The binder covered a surface of large ribosomal subunit protein uL23, from Mycoplasmatota, made up of loops, short stretches of strand and the start of a helix. Lysines and arginines gave this surface a positive character, with prolines, isoleucine, leucine and tyrosine lying among them.

Target sequence: MQITDVLIKPVLTEKSYGIMMSEPKKYTFLVNPKANKNYIKQAFKAIYGVTPTAVNTKIKKPARIRTGSQNPGYSRLEKIAIITVPYGVEVAITGEKPENNESTNSK

Starting sequence of the 86-residue helical minibinder: SAEERYREYRAMIMEILDIARPIAESPEPDEDDIRQIIEALVDMGGEREIRRVAMEVAREMLREARGLWREVLLTLLRRLEEVENQ

In silico complex, binder last:
């Protein structure tokens, strides 16, 4: 599994925004379900340049899907990682950060 | 149809267990992840059709399972049998 395959995308909900605004900051990601906490930590460091102080994972159970005209299916098993960075550290995981714009850009 | 549901449930169970197996066979297994996957399968196994397919697949895999992976499958089966007998 390549390190670039570990972090899939940020999870942006009201809850995840709340903990992203607290101190120490915590960032929530959908991750490859086969990645362990050490690999998630390494991947985050490789992409954002900051070593997390903690990684907590949660398995999201498949859920029944009732959309479309075919038989009801189930969503895939997912893993969510909540990544804690050192006190006073902030990283730009999206282009729409509040106020602390460090010459990143809009897209 | 019942045949299509069985195939879909079996494929889903196989996919989840294929995620769990390499975790269990790792030199440093993440037991918290394993535990959460077992809990997910047991919760899905509240539905009888899914429970019966999960037990079937787990028994098939158990034939060649060793080490921690074997213990994971035995734990899953025990938990599902407890639900079956409620």
């Amino acid at each position: 599994m390549q390190i670039t395959d570990v972090l899939i995308k940020p999870v942006l909900t009201e809850k995840s925004y709340g903990i992203m605004m607290s101190e120490p900051k915590k960032y929530t990601f959908l991750v490859n379900p086969k990645a362990n906490k050490n690999y998630i930590k390494q991947a985050f460091k490789a992409i954002y340049g900051v070593t997390p102080t903690a990684v907590n994972t949660k398995i999201k159970k498949p859920a029944r899907i009732r959309t479309g005209s075919q038989n009801p299916g189930y969503s895939r098993l997912e893993k969510i990682a909540i990544i804690t960075v050192p006190y006073g550290v902030e990283v730009a995981i999206t282009g729409e950060k509040p106020e602390n714009n460090e010459s990143t850009n809009s897209k | 149809s019942a045949e299509e549901r069985y195939r879909e449930y079996r494929a889903m169970i196989m996919e989840i267990l294929d995620i769990a197996r390499p975790i269990a066979e790792s030199p440093e297994p993440d037991e918290d992840d394993i535990r959460q996957i077992i809990e997910a399968l047991v919760d899905m196994g509240g539905e009888r059709e899914i429970r019966r397919v999960a037990m079937e697949v787990a028994r098939e895999m158990l034939r060649e399972a060793r080490g921690l992976w074997r213990e994971v499958l035995l734990t899953l089966l025990r938990r599902l049998e407890e639900v079956e007998n409620q």

All structures and binding effects here are model predictions and should not be taken as experimental findings. Each design was made from, and compared with, the parent sequence, meaning the best one up to that point. Substitutions were always in the binder.

## Design 1: I16→L and Q36→H

I16, in the binder's first helix, lay against target P62 and L77. Q36, in the second helix, rested on target I59 and hydrogen-bonded to the backbone of T57 and I59. According to the model, I16→L with Q36→H likely diminished binding.

Leucine kept the same partners, whereas histidine stayed against I59 without the hydrogen bonds. Binder D43 also stopped leaning on target K61. The lost backbone bonds were a plausible cost, though neither substitution was tested alone.

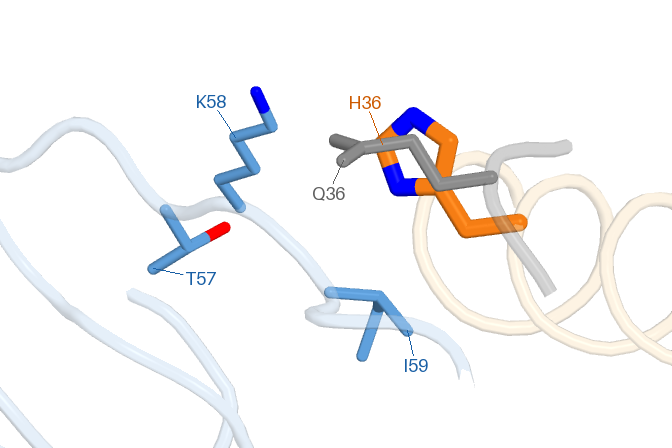
Q36→H beside target T57, K58 and I59, with the old side chain in gray, the new one in orange and target residues in blue. Dashes in these pictures mark polar contacts in a single prediction; the text follows the consensus of the predictions, so the two can differ.

## Design 2: D30→H

D30, in the loop between the first two helices, only grazed target K37. The D30→H variant showed reduced predicted binding.

Histidine made closer contact with K37, while binder D43 lost its packing against target K61. Removing a negative charge near a lysine may have cost more than the closer fit returned.

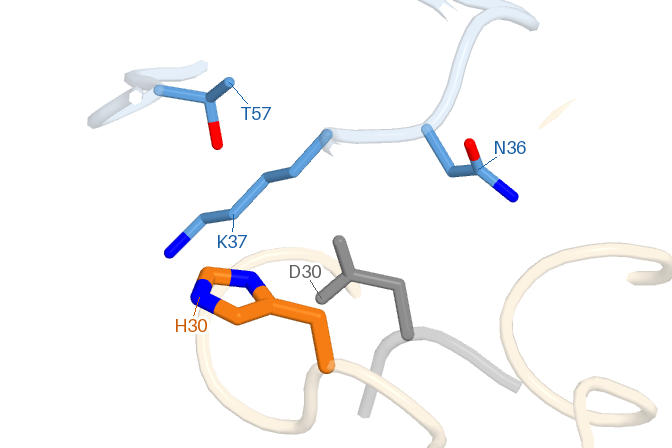
D30→H with target N36, K37 and T57.

## Design 3: S1→G and A40→Y

S1, at the binder's N-terminus, had no lasting contact with the target, and A40, in the second helix, sat against target K61. Predicted affinity following S1→G and A40→Y turned out much lower.

G1 remained uninvolved. Y40 reached target K61 and P62, but binder D43 and M44 lost their packing against those same residues. New contacts from binder E28 to target N38 and from D30 to K37 did not compensate. The large ring probably crowded out its neighbors, although the glycine's effect was not separated.

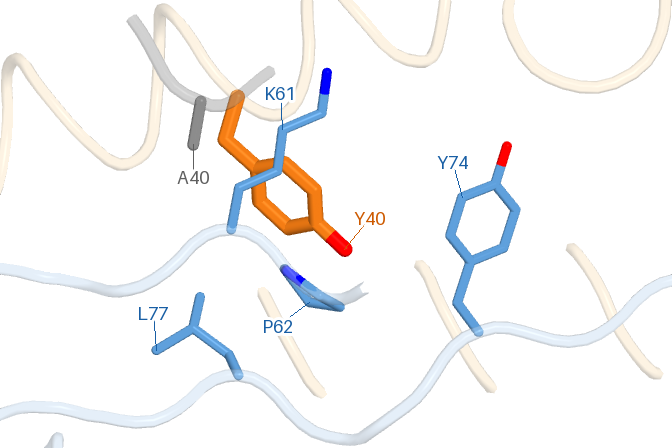
A40→Y with target K61, P62, Y74 and L77.

## Design 4: I16→P

I16 supplied a nonpolar side chain to target P62 and L77. The modelled interface after I16→P was plausibly less stable.

Proline retained L77 but lost P62, and added packing by binder M12, E15 and M44 did not make up for it. Proline lacks the backbone NH that a helix needs for hydrogen bonding, so it may also have strained the first helix.

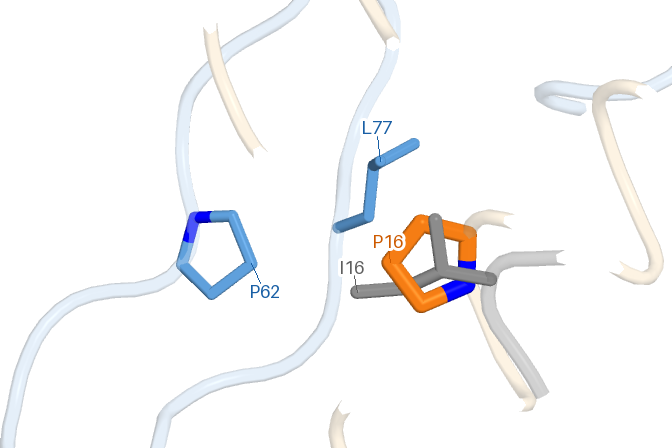
I16→P with target P62 and L77.

## Design 5: A40→S and M44→I

A40 and M44, a turn apart on the second helix, touched target K61 and P62, respectively. With A40→S and M44→I on the binder, predicted binding stayed level with the parent sequence.

Serine still met K61, and isoleucine touched both K61 and P62, while binder D43 lost its salt bridge to K61. The pair preserved a small residue at 40 and a nonpolar one at 44, which may explain why it was tolerated.

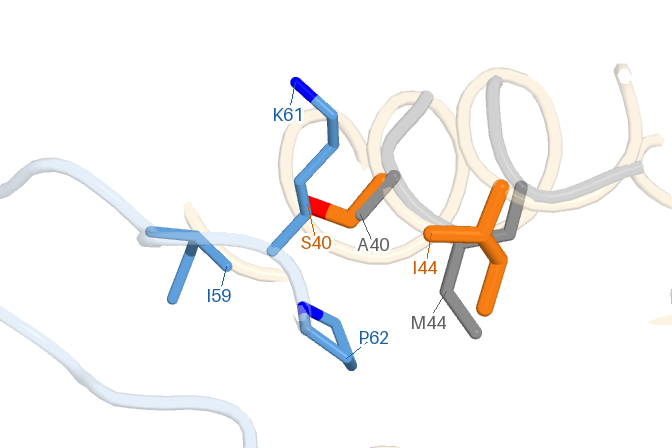
M44→I and A40→S with target I59, K61 and P62.

## Design 6: D33→E and Q36→N

D33, in the second helix, hydrogen-bonded to target T57 and formed a salt bridge with K79, while Q36 bonded to the backbone of the nearby target strand. By the model's account, D33→E with Q36→N likely had no effect on binding.

Glutamate kept the aspartate's interactions and also reached target I59. The shorter asparagine touched I59 but lost the backbone bonds. Elsewhere, binder D30 paired with target K37, and M44 met Y74. Gains and losses may have cancelled.

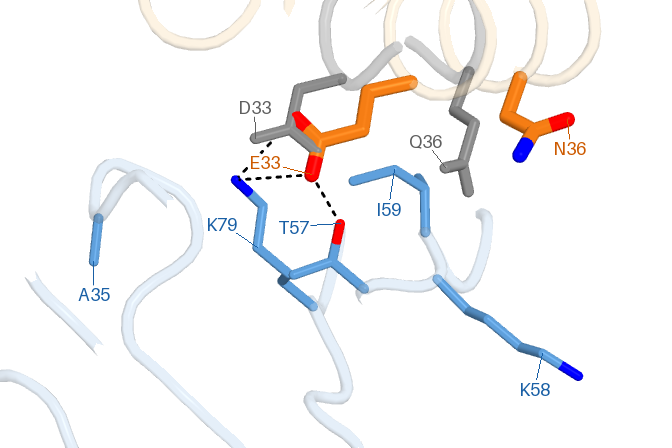
D33→E and Q36→N with target A35, T57, K58, I59 and K79.

## Design 7: I37→W and D43→Q

In the second helix, I37 rested on target I59, and D43 lay along target K61 and formed a salt bridge with it. The variant carrying I37→W and D43→Q showed weaker binding in the model.

Tryptophan spanned target I59 and L77, and glutamine touched K61 without the charge pairing. Binder D33 lost its hydrogen bond to target T57, though D30 gained a salt bridge to K37. The bulky ring may have disturbed the fit, but its effect could not be separated from the lost charge.

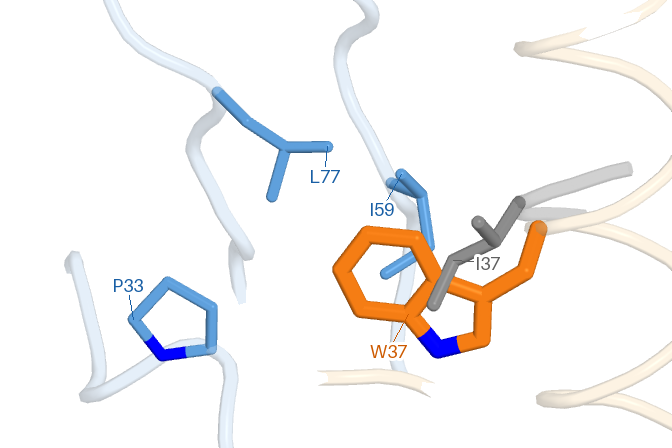
I37→W with target P33, I59 and L77.

## Design 8: Y9→S

Y9, in the first helix, lay against target Y74. Computed affinity following Y9→S was essentially unchanged.

Serine had no stable contact with the target, and binder D30 gained a salt bridge to target K37. The tyrosine was probably dispensable because binder M12, E47 and I50 also engaged Y74.

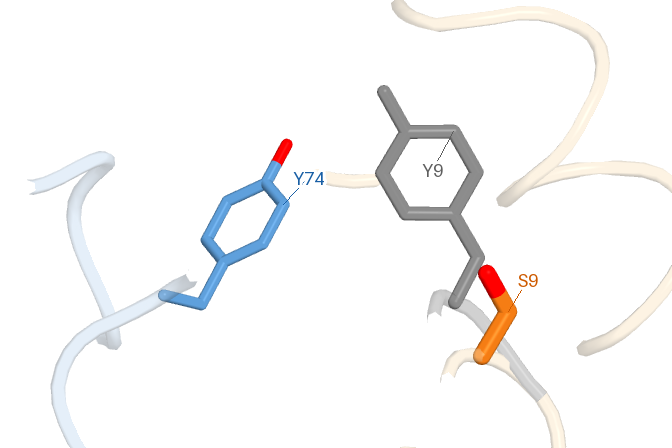
Y9→S with target Y74.

## Design 9: Y9→D

Y9→D put a short acid in place of the same ring beside target Y74. The predicted interface was plausibly as stable as before.

Aspartate likewise made no lasting contact, and binder R5 came near the similarly charged target R64 without an evident net penalty. This again suggested that the ring contributed little.

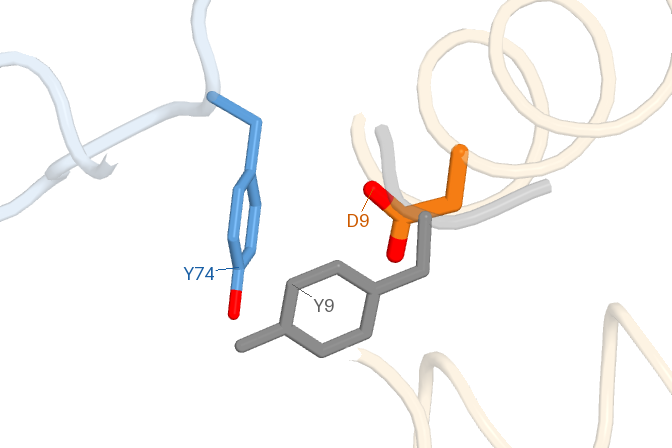
Y9→D with target Y74.

## Design 10: D32→H and D43→S

D32 and D43, both in the second helix, formed salt bridges with target K37 and K61, respectively. D32→H and D43→S left modelled binding flat relative to the parent sequence.

Histidine hydrogen-bonded to the backbone of target T57, while serine both touched K61 and hydrogen-bonded to it. These polar contacts may have stood in for the salt bridges, which can be worth little when exposed to water.

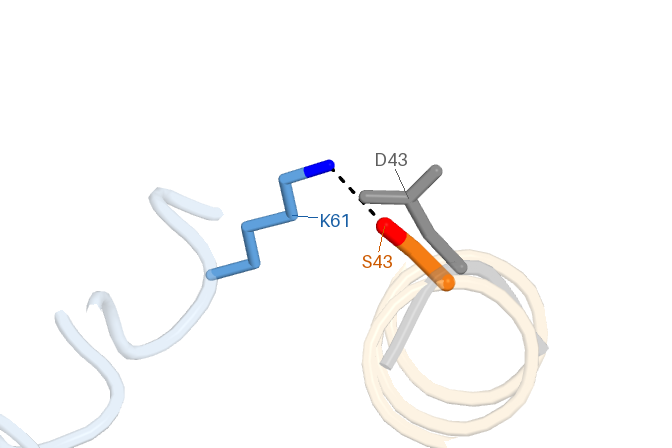
D43→S with target K61.

## Design 11: E8→R and P22→V

In the first helix, E8 only brushed target P72 and G73, and P22 had no persistent target contact. The model indicated that E8→R with P22→V likely enhanced binding, and this design became the parent sequence.

Arginine hydrogen-bonded to the backbone of target P72, as a long donor side chain can do with a carbonyl. Valine settled against target K34, and binder D18 gained a salt bridge to that lysine. Removing proline may also have steadied the helix. Either substitution, or both, could have supplied the gain.

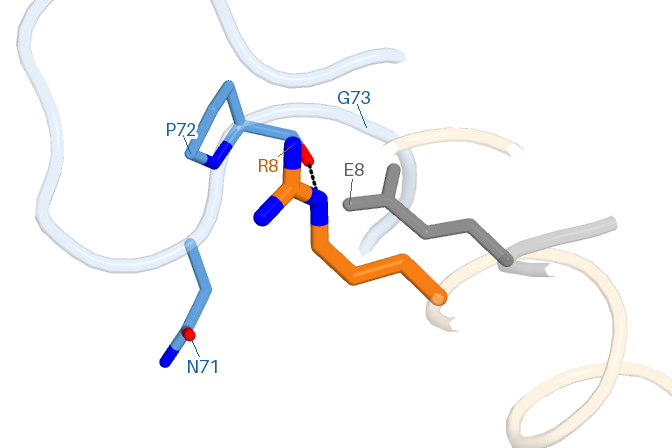
E8→R with target N71, P72 and G73.

## Design 12: Y9→E and I19→M

Y9 touched target Y74, while I19, further along the first helix, nestled among target P33, K34 and L77. The Y9→E, I19→M variant showed greatly reduced predicted binding.

Glutamate made no lasting contact. Methionine kept P33 and K34 but lost L77, and binder I37 lost the contact with L77 that it had in the parent sequence. Since serine and aspartate had been tolerated at position 9, loosened packing around L77 was the likelier cause, though this was not isolated.

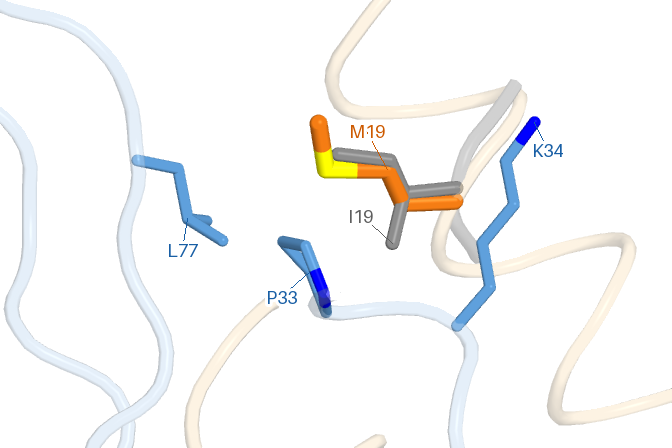
I19→M with target P33, K34 and L77.

## Design 13: I19→F

I19→F alone replaced the branched side chain that met target P33, K34 and L77 with an aromatic ring. Predicted affinity came out lower.

Phenylalanine touched the same residues, but binder I37 again lost target L77. The site seemed to select for shape as well as nonpolar character, with isoleucine leaving room for its neighbor.

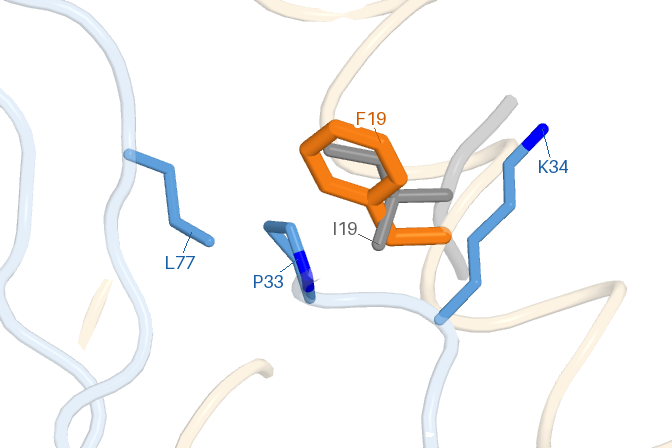
I19→F with target P33, K34 and L77.

## Design 14: A40→V

A40 presented only a methyl group to target K61. After A40→V, the computed interface was plausibly more stable, and the substitution joined R8 and V22 in the parent sequence.

Valine remained against K61, which binder M44 now touched too, and binder E28 hydrogen-bonded to target N38. A modestly larger side chain probably fitted the lysine's hydrocarbon stem better, without the crowding suspected for tyrosine.

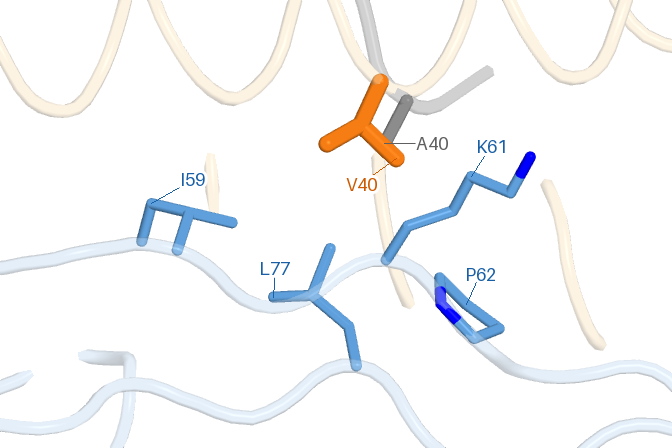
A40→V with target I59, K61, P62 and L77.

## Design 15: S26→D and D33→E

S26, in the loop after the first helix, had no regular target partner, while D33 engaged target T57 and K79. With S26→D and D33→E on the binder, predicted binding rose above that of the parent sequence, and both were carried forward.

D26 hydrogen-bonded to target N36, and E33 preserved the bonds to T57 and K79. Binder E28 let go of target N38, and M44 of K61. The new hydrogen bond and extra negative charge facing a basic surface offered a plausible explanation, but the longer reach of E33 may also have helped.

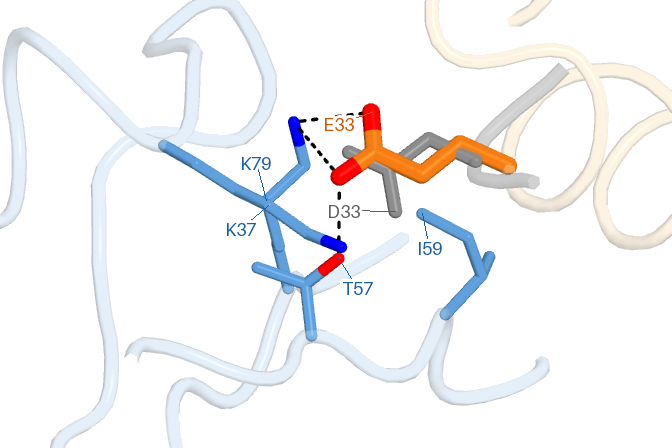
D33→E with target K37, T57, I59 and K79.

## Design 16: I19→E and D43→E

I19 sat among target P33, K34 and L77, and D43 paired with target K61. In the model's estimate, I19→E with D43→E likely diminished binding severely.

E19 kept the same neighbors but placed a charge against largely nonpolar surface. E43 scarcely reached K61, and binder I37 lost target I59, despite added contacts from E33, Q36 and M44. The cost of stripping water from E19 was a likely factor, possibly compounded by the lost salt bridge.

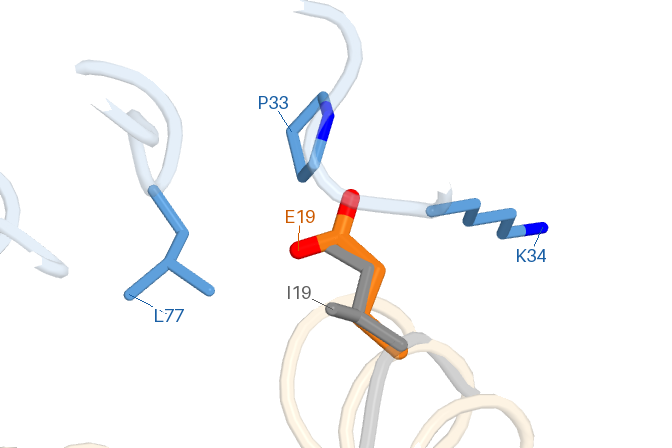
I19→E with target P33, K34 and L77.

## Design 17: D18→E

D18, in the first helix, formed a salt bridge with target K34. The D18→E variant showed about the same predicted binding, so the parent sequence was retained.

The longer glutamate made only glancing contact with K34, suggesting that keeping a negative charge nearby mattered more than the exact pairing, or that the pairing added little.

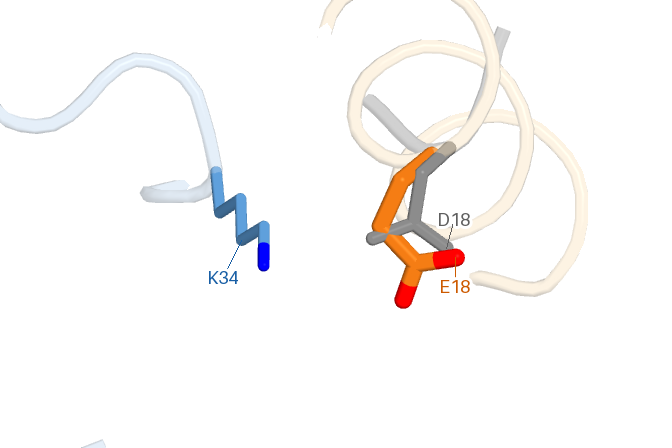
D18→E with target K34.

## What the predictions favored

The best sequence was design 15, carrying E8→R, P22→V, S26→D, D33→E and A40→V. It was predicted to bind far better than the starting design, with a confidently modelled interface.

Final sequence: SAEERYRRYRAMIMEILDIARVIAEDPEPDEDEIRQIIEVLVDMGGEREIRRVAMEVAREMLREARGLWREVLLTLLRRLEEVENQ

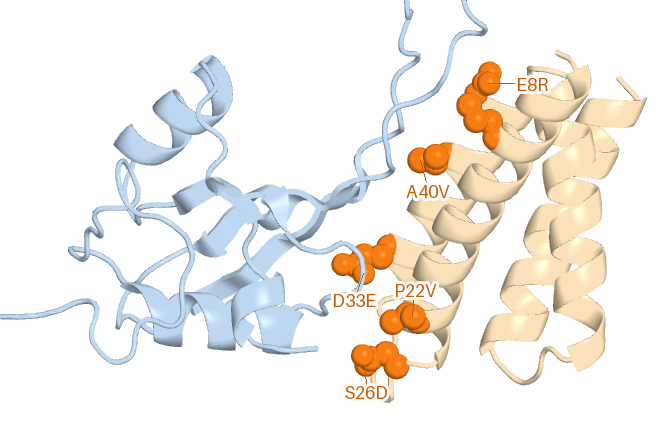
The whole final complex, with the target in pale blue, the binder in pale orange and side chains that differ from the start as orange spheres.

The predictions favored a center of closely fitting aliphatic side chains: binder I19 against target P33, K34 and L77, I16 against L77, and I37 against I59. Valine suited binder positions 22 and 40, beside the stems of target K34 and K61, with the clearer evidence at 40. Binder M12, M44 and I50 covered target Y74, while Y9 appeared optional.

Around this center, the favored design matched acids to the target's positive charges: binder E15 to R76, D18 to K34, D30 to K37, E33 to K79, D43 to K61 and E47 to R64. Some pairings seemed replaceable, and those of E15 and E47 were never tested. Hydrogen bonds completed the interface, from binder R8 and Q36 to the target backbone and from D26 to target N36.

The predictions argued against proline at binder position 16, histidine at 30 and phenylalanine at 19. Less certainly, because they came paired with other substitutions, they also disfavored methionine or glutamate at 19, histidine at 36 and large aromatic rings at 37 or 40. A side chain that touched more of the target was not necessarily better, especially when its neighbors lost their own contacts.